Substitutions in a minibinder against a bacterial deazaflavin-dependent nitroreductase

The starting design is a 72-residue, three-helix minibinder that rests on a bacterial deazaflavin-dependent nitroreductase mainly through its first two helices. No binding was measured, and all structures and outcomes described here are computed predictions.

Target: MPKPPPPDSPFWKVFGVMTKLNTAAFRATRGKVGGRFGKADILLLHHVGAKSGKSRVAPLIYLPDGDDLVLVASKGGSDRHPGWFHNLRANPDTEVELRGERRRVHARVATDEERERYWPRLVAIYKPYDDYQGYTQRRIPLVVLEPRV

Starting design: SKFLKKFNANLKLMVKIAKLDGTPDETMPNDYEYFFDMFVQYLGKDPDSDDEDKYEISEEEFEELVKKFLNQ

The two are predicted to dock like this:
Amino acid sequence: MPKPPPPDSPFWKVFGVMTKLNTAAFRATRGKVGGRFGKADILLLHHVGAKSGKSRVAPLIYLPDGDDLVLVASKGGSDRHPGWFHNLRANPDTEVELRGERRRVHARVATDEERERYWPRLVAIYKPYDDYQGYTQRRIPLVVLEPRV
Amino acid sequence: SKFLKKFNANLKLMVKIAKLDGTPDETMPNDYEYFFDMFVQYLGKDPDSDDEDKYEISEEEFEELVKKFLNQ
Repeated sequence: MPKPPPPDSPFWKVFGVMTKLNTAAFRATRGKVGGRFGKADILLLHHVGAKSGKSRVAPLIYLPDGDDLVLVASKGGSDRHPGWFHNLRANPDTEVELRGERRRVHARVATDEERERYWPRLVAIYKPYDDYQGYTQRRIPLVVLEPRV
Repeated sequence: SKFLKKFNANLKLMVKIAKLDGTPDETMPNDYEYFFDMFVQYLGKDPDSDDEDKYEISEEEFEELVKKFLNQ
């Protein structure tokens, strides 16, 4: 895995533009553009900042399992959880955008048994997840998004 | 096709900065796969970042980066 650029690199501004362009294409094409990378399908997760209260949108890989959607709370191989994970723990009732539709979901952390079943399927979608788990002593959590009324 | 030209230009710029600005010299599979790997790795930014604008770039600043990193 390539090493990330330094935090003060102009890379991060250009990366931010790339992410915004991808999200715009996702929304304009109902997920046909920017909604799939290789074997990985992308959703847009709505989440609310636990401290700021600001509404945010994160594009994420998901694994469908019936009506459930499974997310990986990795931040590369970082020892820290991603910010959206903390935000969902604080405000678990939210929405996702998937294939041009908004779906109401409830977020919960997968049980250890569920994680054992889902992990091989997630690695099959995006192989570097195994590498990320090897880089950290943190057990990378999975989040299950269940449909809600 | 304006969108694709803009996307591809930004992708090329991003990858060039990564290669030259002290990031790995490793061979990357291709520019799009590099973007995707970075995209997956860094989606979960700090939940209380009030830096929504830190990823904003003016047209002038963008042209300066193009000159710096892509101009021969």

Binder helix 1 lies along a largely hydrophobic target helix running from P10 to A25. Helix 2 shares that helix and extends to target F37, P59, G76 and Y126. Each mutant carries two binder substitutions and is compared with the incumbent, the best design so far.

The first mutant combines Y34→I and M38→W in helix 2, where Y34 touches target P2 and F11, and M38 sits among target P4, F11, W12 and F15. It is predicted to bind far worse than the incumbent. No reliable pose emerges, possibly because a rigid indole cannot fit where flexible methionine does.

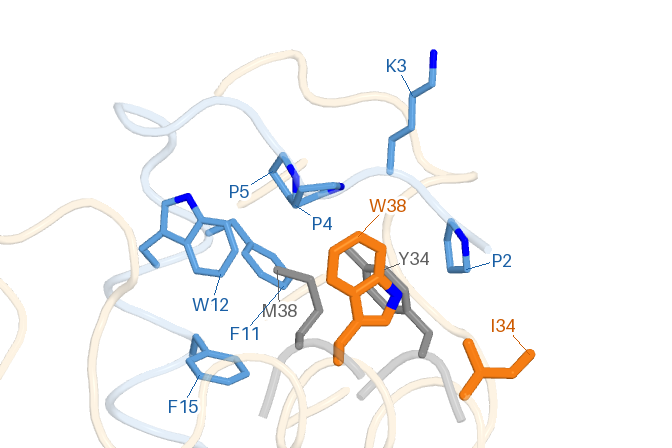
M38→W and Y34→I near target P2, F11, W12 and F15, with old side chains gray, new ones orange and target residues blue. These views use one predicted model apiece and draw its polar contacts as dashes; the discussion ignores those that don't recur across predictions.

M14→F changes a helix 1 residue lying on target F11, V14 and F15, and Y55→W changes a loop residue on target W12. Computed binding comes out much weaker. The binder has no dependable placement, and either larger side chain could crowd the target helix.

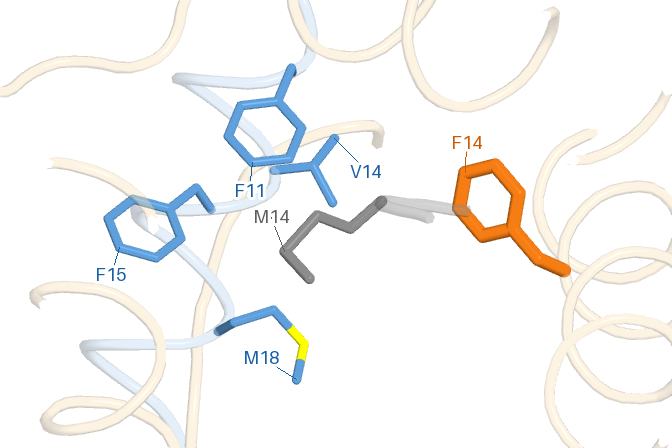
M14→F overlaid on the incumbent's pose, beside target F11, V14, F15 and M18.

D21→L replaces a hydrogen-bond partner of target S9, while Y32→W replaces a ring resting on target F37. The pair makes predicted binding far weaker. The pose is uncertain, but leucine cannot supply the side-chain hydrogen bond, which may contribute.

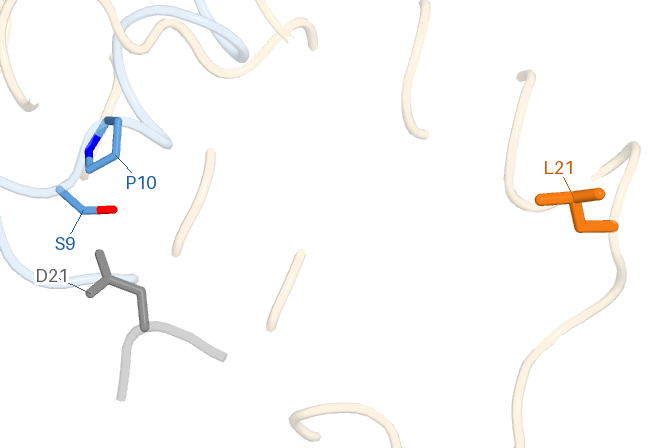
D21→L overlaid on the incumbent's pose, beside target S9 and P10.

M14→V and M38→L alter the two methionines that share target F11 and F15. This binder is expected to hold the target far less well, and it finds no convincing pose. Shorter, branched side chains may lack the reach to fill the space around these rings.

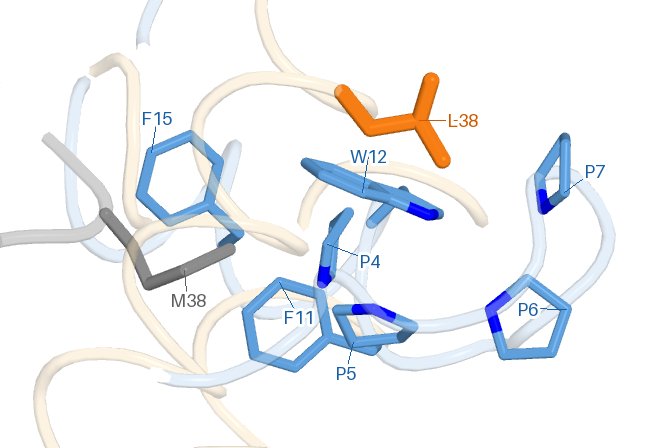
M38→L overlaid on the incumbent's pose, among target P4, F11, W12 and F15.

M38→Y, in the same aromatic cluster, accompanies Q41→P, at a residue that touches target Y132 and shares a backbone hydrogen bond with target G76. Modelled binding is much weaker, with no settled pose. Proline could distort helix 2, and tyrosine could overfill the cluster.

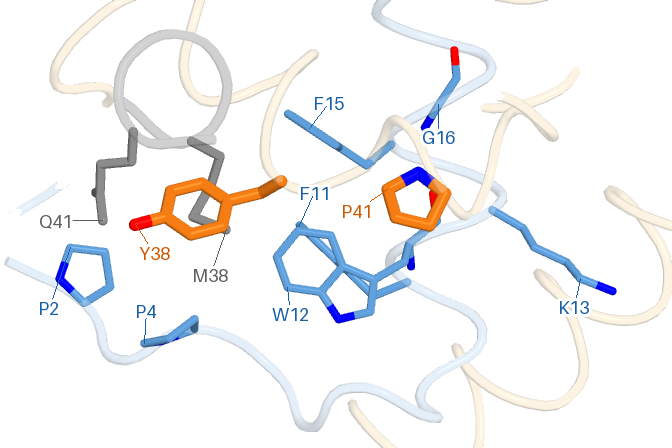
M38→Y and Q41→P overlaid on the incumbent's pose, with target P4, F11, W12 and F15.

F36→L changes a helix 2 residue against target F37 and Y126, and D46→P changes a loop residue that grazes target G83. Together they improve predicted binding, and the mutant becomes the incumbent. L36 keeps target F37, P46 meets target P7 and W12, and binder Y32 leaves target F37 to hydrogen-bond with target N22. Proline may steady the loop against a nonpolar surface, although neither substitution is tested alone.

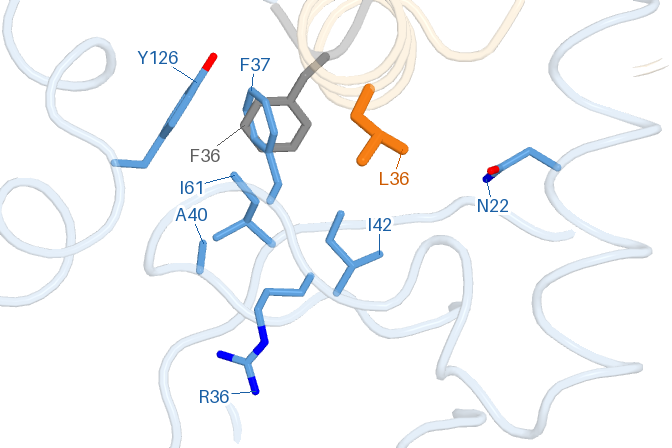
F36→L near target N22, F37, I42 and Y126.

Y55→M alters a ring now lying on target W12 and K13, and L65→K alters a helix 3 contact with target P10. The mutant is predicted to bind far worse and cannot be placed reliably. Losing aromatic packing or putting a charge at a hydrophobic position could each be responsible.

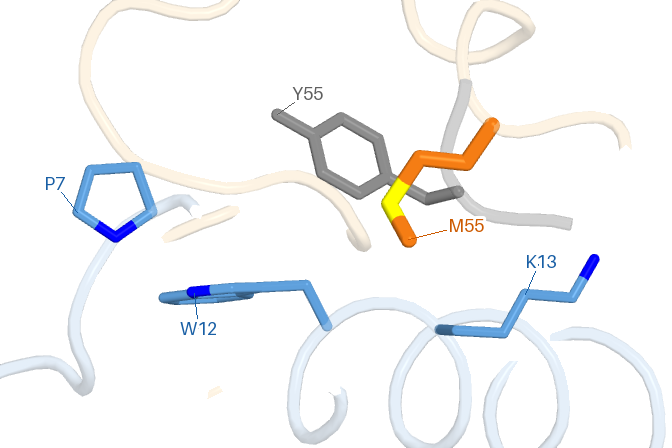
Y55→M beside target P7, W12 and K13.

F35→S replaces a ring contacting target F15, M18, T19 and N22, while Q41→Y replaces a residue now hydrogen-bonded to target Y132. Computed binding comes out much weaker. There is no trustworthy pose, though serine would plausibly leave a cavity in the middle of the interface.

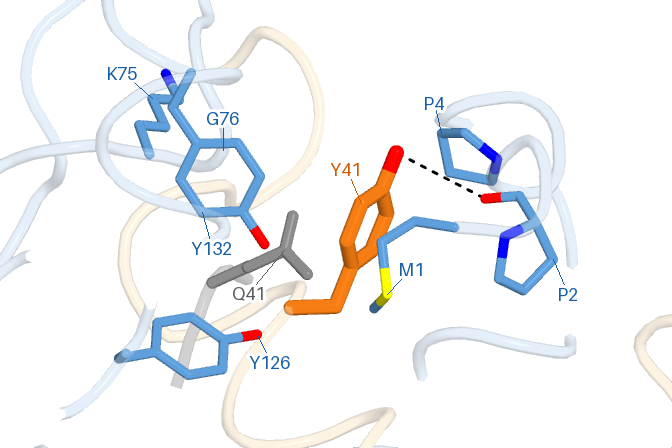
Q41→Y near target G76, Y126 and Y132.

I17→T and L65→V change two residues that cover target P10, with I17 also touching target F11. They reduce predicted affinity sharply and leave the pose unresolved. Both side chains shrink and one becomes polar, which may uncover the start of the target helix.

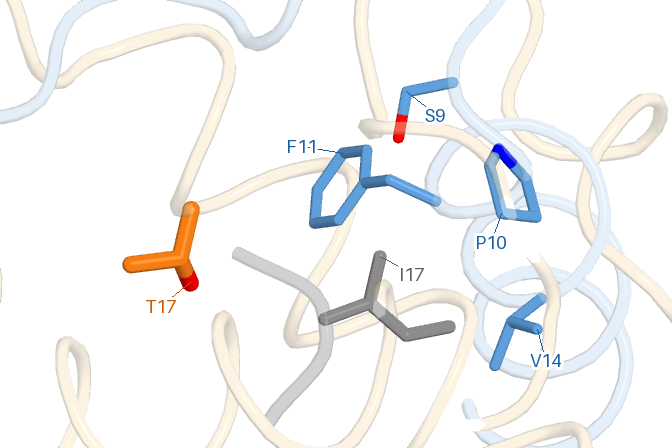
I17→T overlaid on the incumbent's pose, beside target P10, F11 and V14.

N10→A changes a helix 1 residue against target V17, M18 and L21, and F39→I changes a helix 2 residue against target F15, T19 and P59. This binder is predicted to bind far better, and both substitutions are carried forward. A10 touches only target M18, I39 keeps the same partners, and binder T23 gains target P4 and P5. Alanine's helix preference and a closer fit of smaller side chains are plausible causes that cannot be separated here.

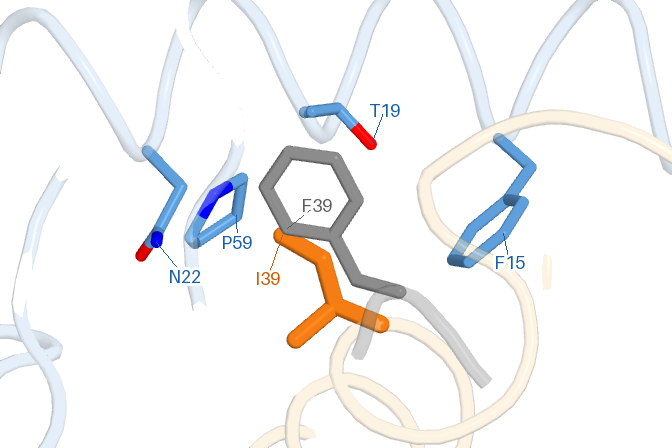
F39→I among target F15, T19, N22 and P59.

Y32→W replaces a tyrosine hydrogen-bonded to target N22 and the backbone of target G34, and M38→L replaces a contact with target F11 and F15. Modelled binding is much weaker than for the new incumbent. L38 retains both partners, whereas W32 only brushes target F37. The missing hydrogen bonds offer an explanation, though leucine may also fit poorly.

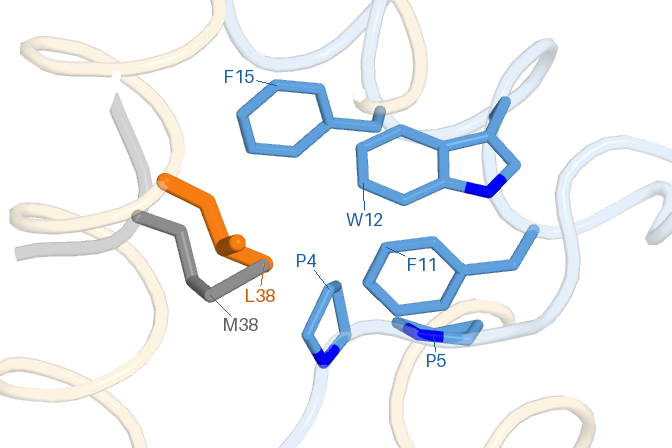
M38→L beside target P4, F11, W12 and F15.

F7→Y adds a hydroxyl to a helix 1 ring on target M18 and L21, and E52→D shortens a loop residue salt-bridged to target R56. The pair lowers predicted affinity. Both residues keep their partners, so local contacts do not explain the decline, although binder Y32 loses its bond to target N22.

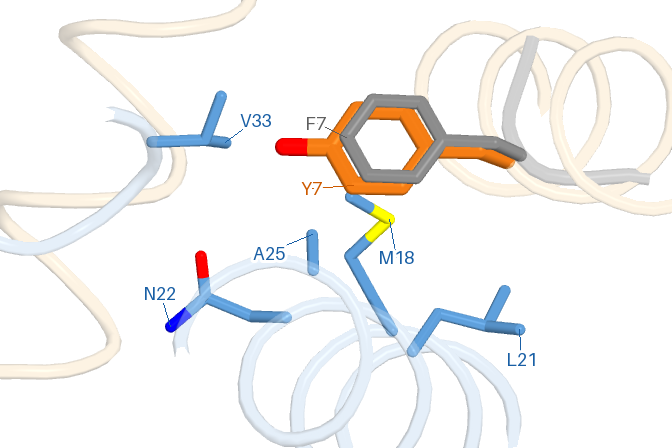
F7→Y near target M18, L21 and N22.

Y32→F removes the hydroxyl directed at target N22 and G34, while L43→F enlarges a loop residue on target A58, P59 and L60. The mutant is expected to bind far worse. F32 rests on target F37 without either hydrogen bond, and F43 keeps only target L60. This again suggests a role for the hydroxyl, but bulk at position 43 may also hurt.

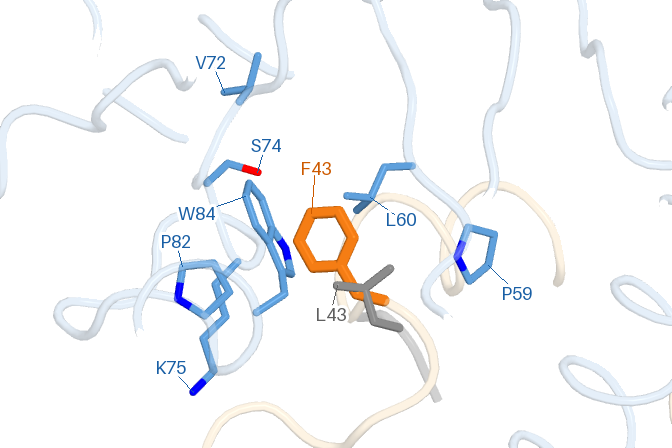
L43→F near target P59, L60 and W84.

D25→V changes a loop contact with target P2, and L36→Y changes a helix contact with target F37. Computed binding comes out much weaker. V25 makes no lasting contact, while Y36 touches target F37 and I42 and hydrogen-bonds to the target G34 backbone. Binder Y32 loses its bond to target N22, so the two tyrosines may compete for space.

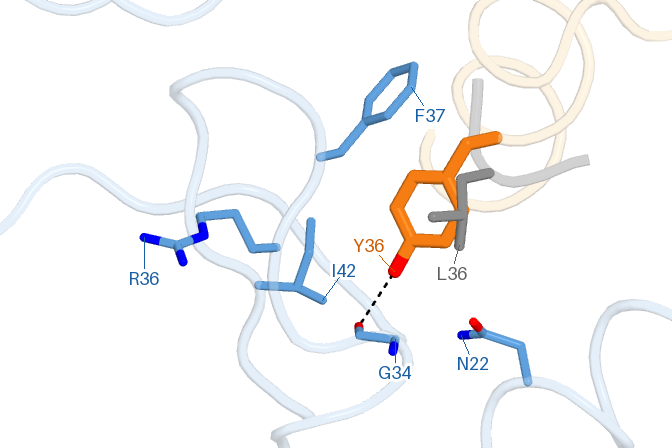
L36→Y among target N22, G34, F37 and I42.

P24→Y alters a loop residue that skims target P2, and L43→G removes the side chain lying on target A58, P59 and L60. They strengthen predicted binding, giving a new incumbent. Neither new residue makes much contact, but binder M14 gains target V14 and M18. Glycine may ease the turn out of helix 2, although the contacts leave the cause open.

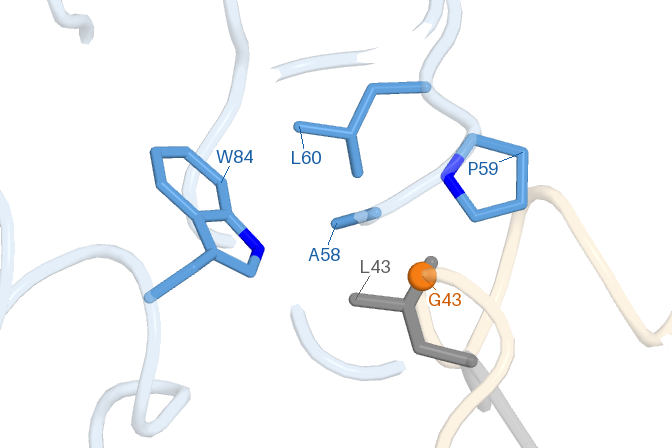
L43→G beside target A58, P59 and L60.

F7→K replaces the ring on target M18 and L21, and D51→H replaces a loop residue that touches target G49 and makes a backbone hydrogen bond with target R56. This binder is predicted to bind worse. K7 keeps both partners and adds target N22, whereas H51 loses steady contact. Lysine may suit the nonpolar patch poorly, and histidine gives up a negative charge near an arginine.

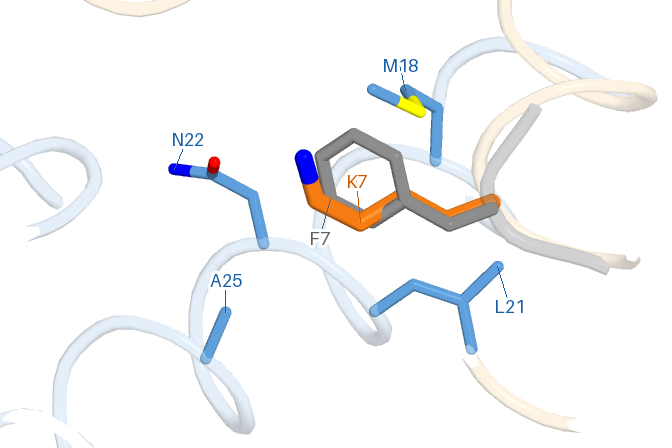
F7→K near target M18, L21, N22 and A25.

F7→W enlarges that same ring on target M18 and L21, and Y42→M changes a contact with target W12. Modelled binding comes out about equal, and the incumbent stays. W7 also reaches target N22, A25 and V33, and M42 adds target P4. Binder F3 loses target A24 and A25, and binder M38 loses target W12, so gains and losses may cancel.

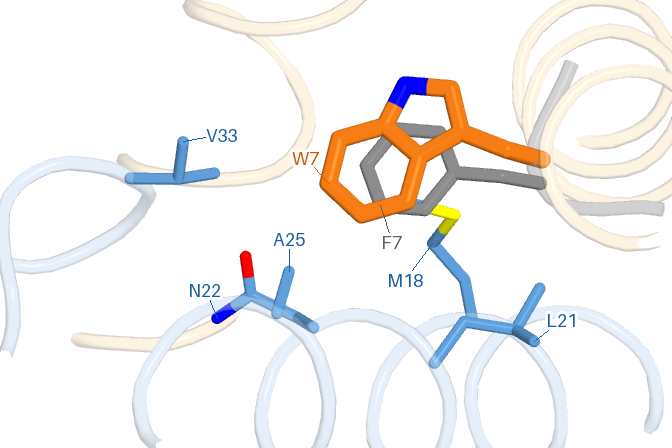
F7→W near target M18, L21, A25 and V33.

The best design overall carries N10→A, P24→Y, F36→L, F39→I, L43→G and D46→P. Its interface is modelled with confidence, and it is predicted to bind far better than the starting design.

Final design: SKFLKKFNAALKLMVKIAKLDGTYDETMPNDYEYFLDMIVQYGGKPPDSDDEDKYEISEEEFEELVKKFLNQ

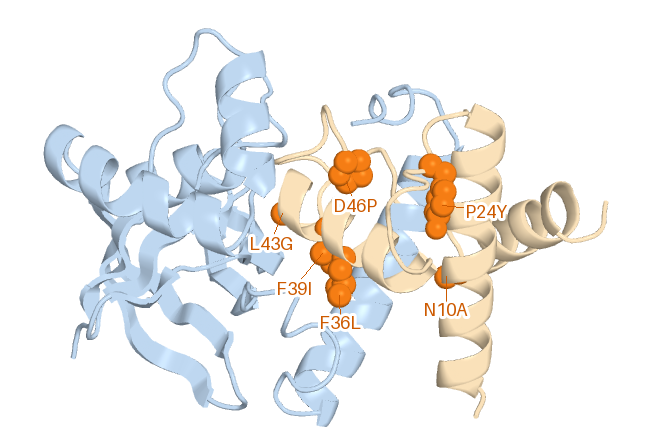
The final complex, with the target pale blue, the binder pale orange and side chains that differ from the start as orange spheres.

Because substitutions come in pairs, preferences at single positions remain inferences. The predictions favor close hydrophobic coverage of the target helix, with methionines at binder positions 14 and 38 around target F11 and F15, isoleucine at 17, phenylalanine at 35 and a nonpolar aromatic at 7. They favor compact residues at binder positions 10, 36 and 39, glycine at 43, and binder P46 and Y55 against target W12. The favored polar anchors are binder Y32 to target N22 and G34, binder D21 to target S9, binder Q41 to target G76 and Y132, and an acidic binder loop near target R56. They disfavor rings or branched side chains in place of the two methionines, polar groups at the hydrophobic contacts, and changes that disturb the hydrogen bonds of binder Y32.